The target is the Era-type G domain of the GTPase Era from Coxiella burnetii.

Target sequence: YCGYAAIIGRPNVGKSTLLNQLLEQKISITSRKPQTTRYQILGVKTFKDIQVIYVDTPGLHAGTERTINRYMNRTARGALRDVDAIVFVIEPHWESQDAWVLDNLKEIETPVFLVINKVDKIKNRAELLPLIEKVSSLYAFQKITPLSAKTGDQVGTLEQAVHQLMPE

Starting minibinder sequence: DELERLQRLHFNSLLDLIEEYHNQGMGIVNSGLSKAEKRKKLDELKARFDEMKARHMPILSPAQKREIKRRVDEVNRLLFQ

Predicted complex (target, then binder):
Amino acid sequence: YCGYAAIIGRPNVGKSTLLNQLLEQKISITSRKPQTTRYQILGVKTFKDIQVIYVDTPGLHAGTERTINRYMNRTARGALRDVDAIVFVIEPHWESQDAWVLDNLKEIETPVFLVINKVDKIKNRAELLPLIEKVSSLYAFQKITPLSAKTGDQVGTLEQAVHQLMPE
Amino acid sequence: DELERLQRLHFNSLLDLIEEYHNQGMGIVNSGLSKAEKRKKLDELKARFDEMKARHMPILSPAQKREIKRRVDEVNRLLFQ
Repeated sequence: YCGYAAIIGRPNVGKSTLLNQLLEQKISITSRKPQTTRYQILGVKTFKDIQVIYVDTPGLHAGTERTINRYMNRTARGALRDVDAIVFVIEPHWESQDAWVLDNLKEIETPVFLVINKVDKIKNRAELLPLIEKVSSLYAFQKITPLSAKTGDQVGTLEQAVHQLMPE
Repeated sequence: DELERLQRLHFNSLLDLIEEYHNQGMGIVNSGLSKAEKRKKLDELKARFDEMKARHMPILSPAQKREIKRRVDEVNRLLFQ
């Protein structure tokens, strides 16, 4: 089994921390090879007979320059159609930039996992229930996983769900 | 059609809510709180979850309702032993 998983989300939601937890290494791999025409390989995780290639789609960022963002969004949407799974990361709240990222997923059939990161920082965890209810009404996510990339809590649950989508 | 789409959306929302309900409930069960405090917190959590469940249940198909009931009953069995 081998497949591609894209990690997306607005800046500072903890994408790098989550990736490092998944790869069991605190590194990112930036490539200048031809694969960078649509996405960059960040790392590879092998578990038994399953290999997941984690990639970045740098064009899916809210920016200050509309023309550049429009071009990068078209490239990023193409890359998102080519991957086997999308891991969309947010914080334990819903912001306008998260809605903008989600808008770019509405025409894409690739399965999307929503990750609610940084749950270790929530004072009242009961507030996750209304957040899950809200975000689940916005999009048909494959799974919504509250986790902490910092502590590793529930990261294995996400990884197991991603493994189930990797093709032979 | 649109009905089947809405049914799937609400069903998946309930699955995600059930999982978080279970995770929070087990956190209370496994805490160092007194038996009385655990029961109070579990009752409050269940009341909030039940209110949310009630919003999603009416649209579901009979088969979906049976599956949700099965899953909720299993979680409640684990939390309220």

No binding experiment backs what follows: structures and outcomes alike are computed predictions.

## Step 1: L17F and H56N

In the starting binder, the first baseline, L17 on helix 1 rests against target L129, I132 and E133, while H56 on helix 2 hydrogen-bonds to that glutamate. Do L17F and H56N compromise binding?

Yes, the pair is predicted to weaken it, so the baseline stands. The variant cannot be placed on the target reliably, leaving no contacts to show which swap is responsible.

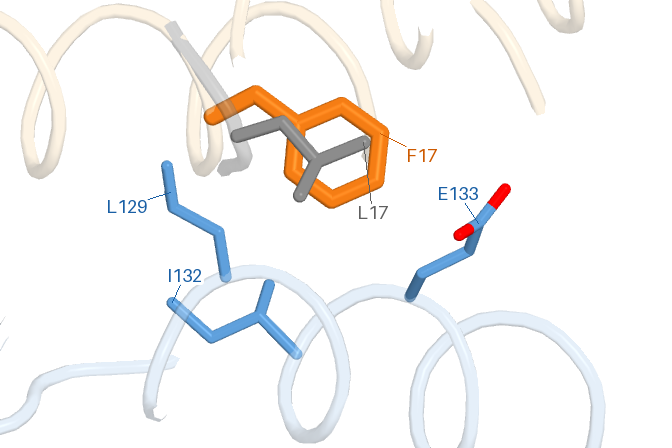
The L17F swap beside target L129, I132 and E133, with the old side chain gray, the new one orange and target residues blue. Only one of the repeated predictions is pictured each time, with dashes for its possible hydrogen bonds; the text goes by what most predictions agree on, which may be fewer bonds.

## Step 2: M52I and K69D

Binder M52 on helix 2 lies against target L129, P130 and E133, whereas K69 on helix 3 has no lasting contact. Does the M52I/K69D variant show enhanced affinity over the baseline?

Yes, predicted affinity is greatly enhanced, and both swaps carry forward. I52 meets the same three residues, binder H56 now nestles against target E133, and D69 still has no steady partner. The stiffer, branched isoleucine may suit this helical surface better than flexible methionine, although this step cannot separate the swaps.

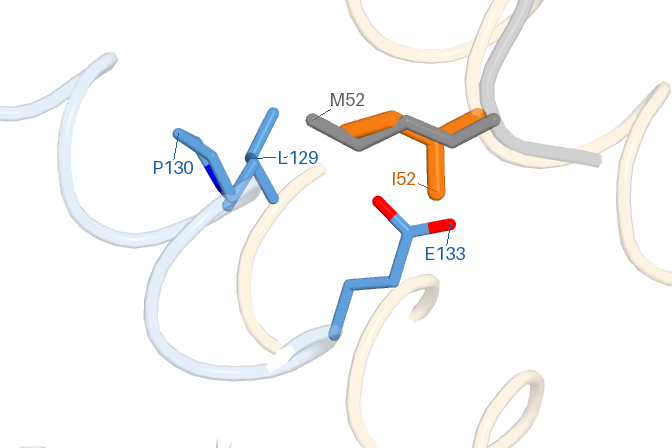
The M52I swap with target L129, P130 and E133.

## Step 3: L9R

Binder L9, early in helix 1, touches A140 in a target loop. Does the binder bind the target better with L9R?

No, modelled binding is probably worse, and leucine stays. The arginine hydrogen-bonds to the backbone of target S136 and S137 and leans on Y139, while binder R48 gains a bond to the backbone of target A126. These bonds may not repay the cost of drawing a charged group out of water.

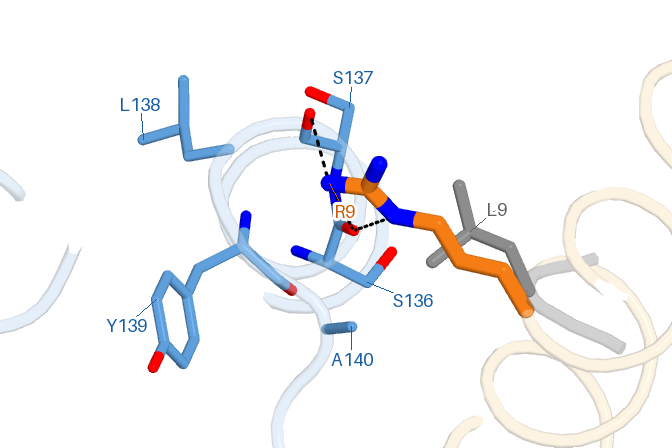
The L9R swap with target S136, S137, L138, Y139 and A140.

## Step 4: Q24I and I52M

Binder Q24 on helix 1 touches target R125 and hydrogen-bonds to the backbone of R125 and A126. Binder I52 covers target L129, P130 and E133. Do Q24I and I52M compromise binding relative to the baseline?

Yes, severely in the prediction, and neither is kept. I24 contacts target R125 and L129, and M52 retains isoleucine's partners. Binder L17 gains contact with target E133 and binder R48 a salt bridge to target E127, but binder D16 loses its backbone bond and H56 its packing. Methionine's return is a plausible cause, since it undoes part of step 2, though Q24I may contribute.

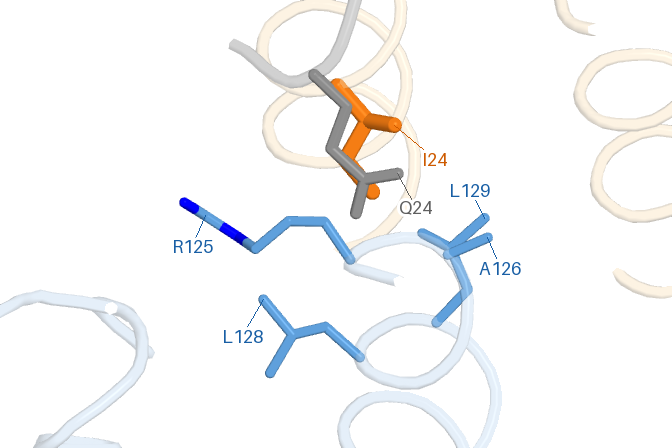
The Q24I swap with target R125, A126, L128 and L129.

## Step 5: R8Q and S13T

On binder helix 1, R8 has no consistent target partner and S13 hydrogen-bonds to target S136. Does the R8Q/S13T variant show enhanced affinity?

No, computed affinity is diminished, and the baseline holds. T13 preserves the bond and also presses against S136, and binder R48 forms a salt bridge with target E127. These added contacts do not explain the decline.

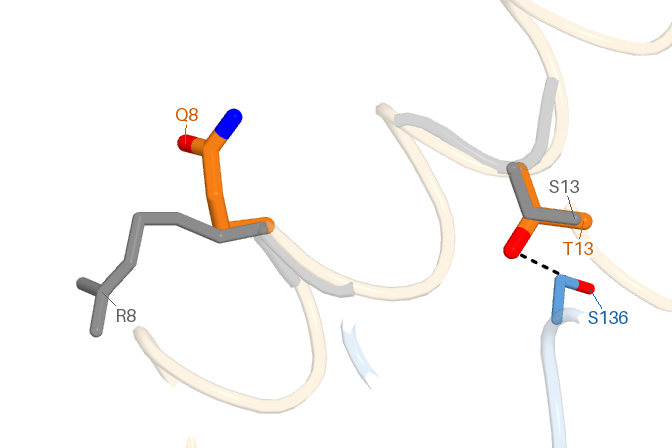
The S13T and R8Q swaps with target S136.

## Step 6: R55W

Binder R55 on helix 2 forms a salt bridge with target E133. Does the binder bind better with R55W?

No, it is predicted to bind far worse, so arginine remains. No trustworthy bound arrangement emerges. Tryptophan is bulky and neutral, and the likely trouble is that it cannot supply a countercharge for the target's glutamate.

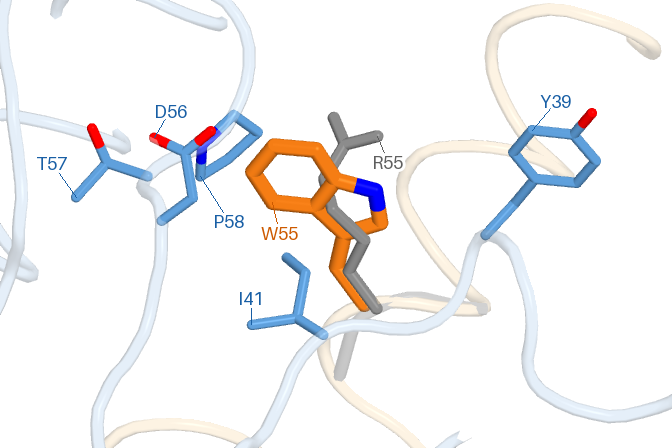
The R55W swap, with the old binder laid onto the new pose, and target Y39, I41, D56, T57 and P58.

## Step 7: S13T and R48L

Binder S13 hydrogen-bonds to target S136, and R48 on binder helix 2 rests on target P130. Do S13T and R48L compromise binding?

No, they are a predicted improvement, and both join the baseline. T13 again adds packing to its bond with S136, while L48 settles against target A126 and L129. Leucine plausibly suits this nonpolar patch better than a charged arginine. Step 5, which also includes S13T, points toward R48L as the helpful swap, but neither is tested alone.

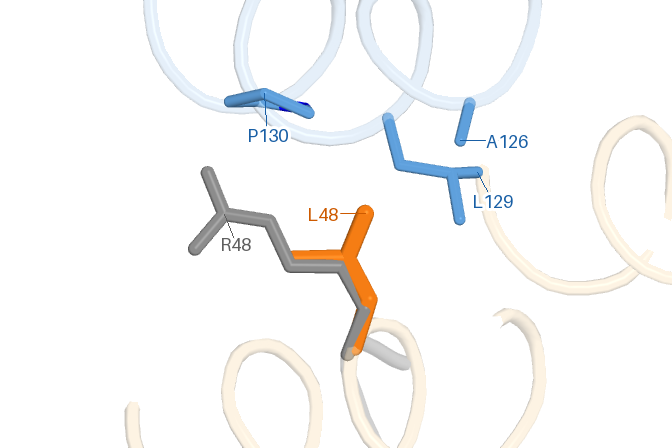
The R48L swap with target A126, L129 and P130.

## Step 8: Q24Y and R55K

Binder Q24 bonds to the backbone of target R125 and A126, and binder R55 pairs with target E133. Does the Q24Y/R55K variant show enhanced affinity over the baseline?

No, expected affinity is sharply diminished, and both swaps are dropped. The binder's placement is too uncertain to read contacts from. Tyrosine may be too large for its site, or lysine, though still positive, may lack arginine's reach and bonding geometry.

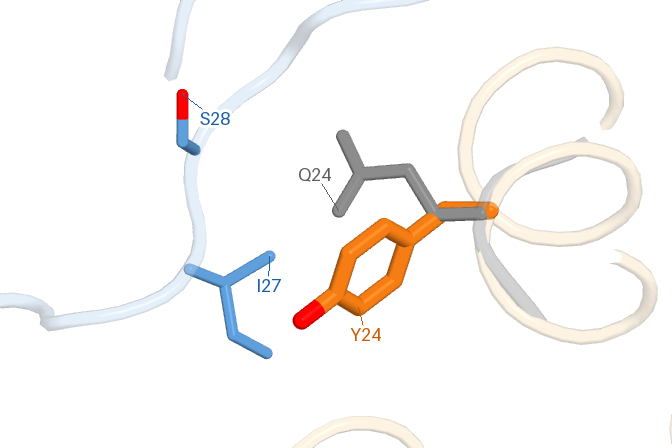
The Q24Y swap, with the old binder overlaid on the new pose, and target I27 and S28.

## Step 9: E20V

Binder E20 on helix 1 makes a salt bridge with target R125 and lies among target L128, L129, I132 and P146. Does the binder bind better with E20V?

No, far worse by prediction, so glutamate stays. The binder adopts a different pose, with V20 against target V119 and Q154. Short, uncharged valine presumably cannot both span the original hydrophobic patch and engage the arginine.

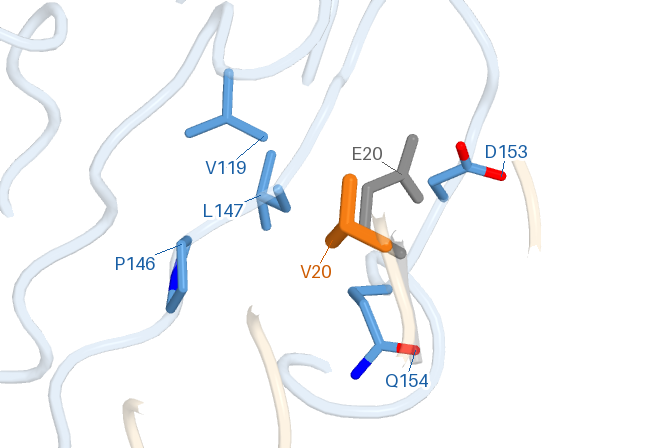
The E20V swap, with the old binder superposed on the new pose, and target V119, P146, L147, D153 and Q154.

## Step 10: D16I and Q24I

Binder D16 on helix 1 touches I144 in a target strand and hydrogen-bonds to its backbone, while binder Q24 bonds to the backbone of target R125 and A126. Do D16I and Q24I compromise binding?

No, predicted binding roughly matches the baseline, which is retained. I16 meets target I132 and I144, I24 meets target R125 and L129, and binder L45 and L48 pick up target A126 and P130, respectively. Meanwhile binder L9 leaves target A140, and binder T13 and N23 lose their bonds to target S136 and Q154. Added nonpolar contact may offset the lost hydrogen bonds.

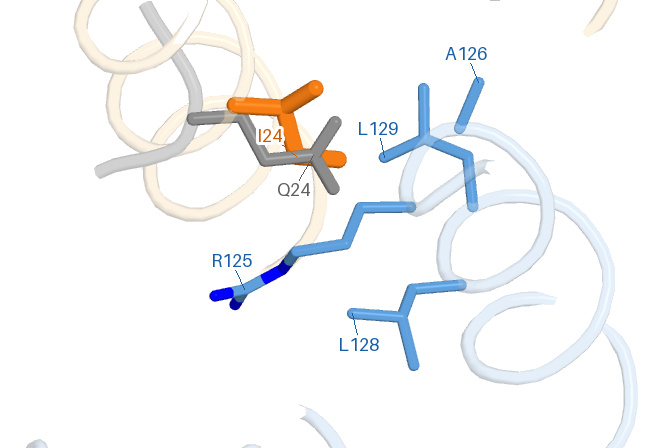
The Q24I swap alongside target R125, A126, L128 and L129.

## Step 11: D16S

Binder D16 still sits against target I144, bonded to its backbone. Does the D16S variant show enhanced affinity?

No, computed affinity is comparable, and aspartate is kept. Serine only grazes target I132 and I144, and binder L9, T13 and N23 lose the same interactions as in step 10. Apparently neither these nor the aspartate's backbone bond is essential.

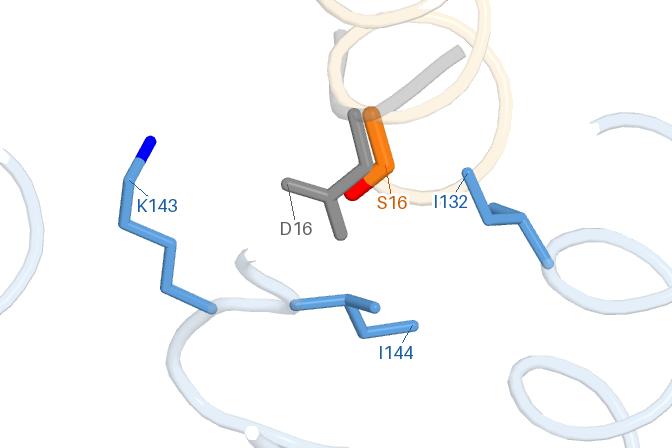
The D16S swap with target I132, K143 and I144.

## Step 12: E20I and L48M

Binder E20 pairs with target R125 across the hydrophobic patch, and binder L48 touches target A126 and L129. Does the binder bind better with E20I and L48M?

No, modelled binding is far worse, and neither carries forward. The complex has no dependable pose. Losing the glutamate is the likelier cause, given the result with the similarly branched valine, but L48M could add to the damage.

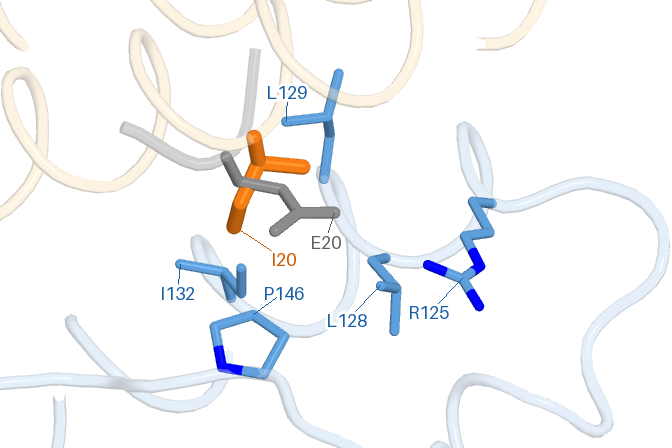
The E20I swap with target R125, L128, L129, I132 and P146.

## Step 13: T13N and L48M

Binder T13 both touches and hydrogen-bonds to target S136, while binder L48 lies on target A126 and L129. Do T13N and L48M compromise binding relative to the baseline?

Yes, they are predicted to weaken it and are set aside. N13 touches S136 without the bond, and M48 extends its contacts to target P130. Binder D16 gains a salt bridge to target K143 and binder L45 reaches target A126, while binder N23 loses its bond to target Q154. Lost hydrogen bonds or methionine's flexibility might matter, though the same bonds vanish harmlessly in step 11.

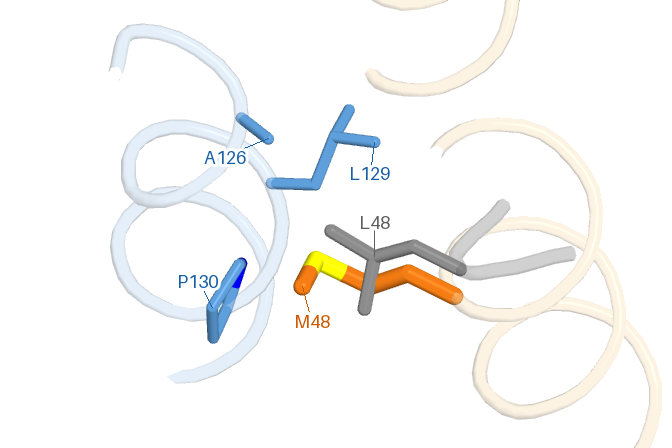
The L48M swap with target A126, L129 and P130.

## Step 14: D16I and E20W

Binder D16 bonds to the backbone of target I144, and binder E20 bridges to target R125 over L128, L129, I132 and P146. Does the D16I/E20W variant show enhanced affinity?

No, predicted affinity is greatly diminished, and the baseline is unchanged. W20 covers the same hydrophobic residues without the salt bridge, and I16 touches target I132 and I144. Binder L17 and L45 gain contacts, but L9 loses its own and Q24 its bond to target R125. Since D16I is tolerated in step 10, suspicion falls on tryptophan: covering the patch seems insufficient.

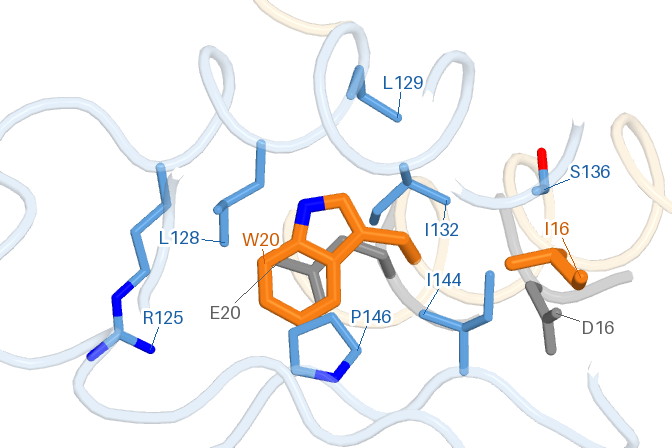
The E20W and D16I swaps with target R125, L128, L129, I132, S136, I144 and P146.

## Step 15: Q24T

Binder Q24 leans on target R125 and bonds to the backbone there and at A126. Does the binder bind the target better with Q24T?

Yes, it is predicted to bind better, and this becomes the baseline. Threonine gives up both backbone bonds but stays against R125, and L45 on binder helix 2 gains contact with target A126. A compact side chain may let the surfaces fit together with less flexibility to surrender on binding.

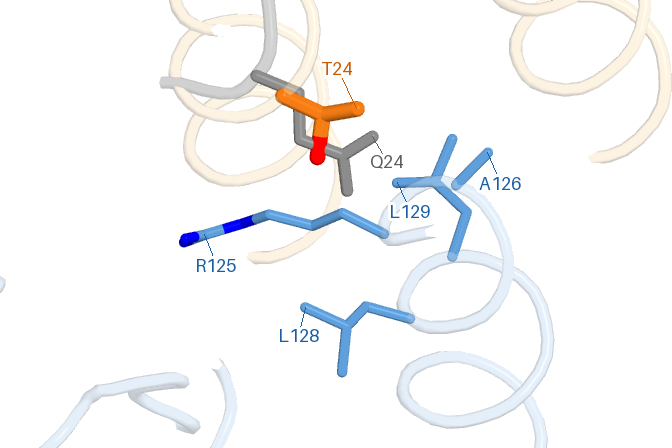
The Q24T swap with target R125, A126, L128 and L129.

## Step 16: T24V

Binder T24 rests against target R125. Does T24V compromise binding?

No, expected binding about matches the baseline, and threonine stays. Valine, similar in shape, also touches R125, suggesting that the hydroxyl matters little. Binder L48 trades target L129 for P130, binder L9 leaves target A140, and binder E20 loses its salt bridge, so that bridge alone may not explain glutamate's value.

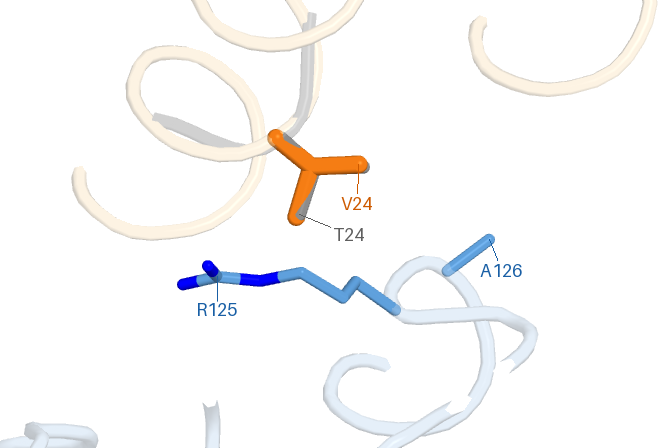
The T24V swap with target R125 and A126.

## What does this target want from a binder?

The best design overall comes from step 15. It carries S13T, Q24T, R48L, M52I and K69D, has a confidently modelled interface, and is predicted to bind far better than the start.

Final sequence: DELERLQRLHFNTLLDLIEEYHNTGMGIVNSGLSKAEKRKKLDELKALFDEIKARHMPILSPAQKREIDRRVDEVNRLLFQ

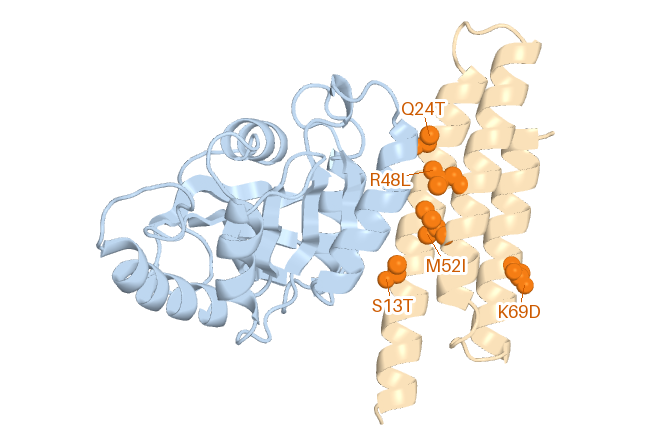
The final complex, with the target pale blue, the binder pale orange and side chains that differ from the start as orange spheres.

The predictions favor two binder helices covering the nonpolar surface around target L129, P130 and I132, flanked by complementary charges: binder E20 for target R125, and binder R55, supported by H56, for target E133. Between them, they favor the binder's aliphatic L17, L48 and I52, although that evidence comes from paired swaps. Binder position 24 does best with a small branched residue, threonine or valine.

Toward the edge, binder position 16 tolerates change, T13 fits against target S136, and L9 is probably preferable to arginine. Binder E19 pairs with target K143 but is never varied.

The predictions most clearly disfavor hydrophobic replacements for binder E20 and tryptophan in place of R55. Methionine at 48 or 52 and the pairs L17F/H56N, R8Q/S13T and Q24Y/R55K also warrant caution, though individual blame there is unresolved.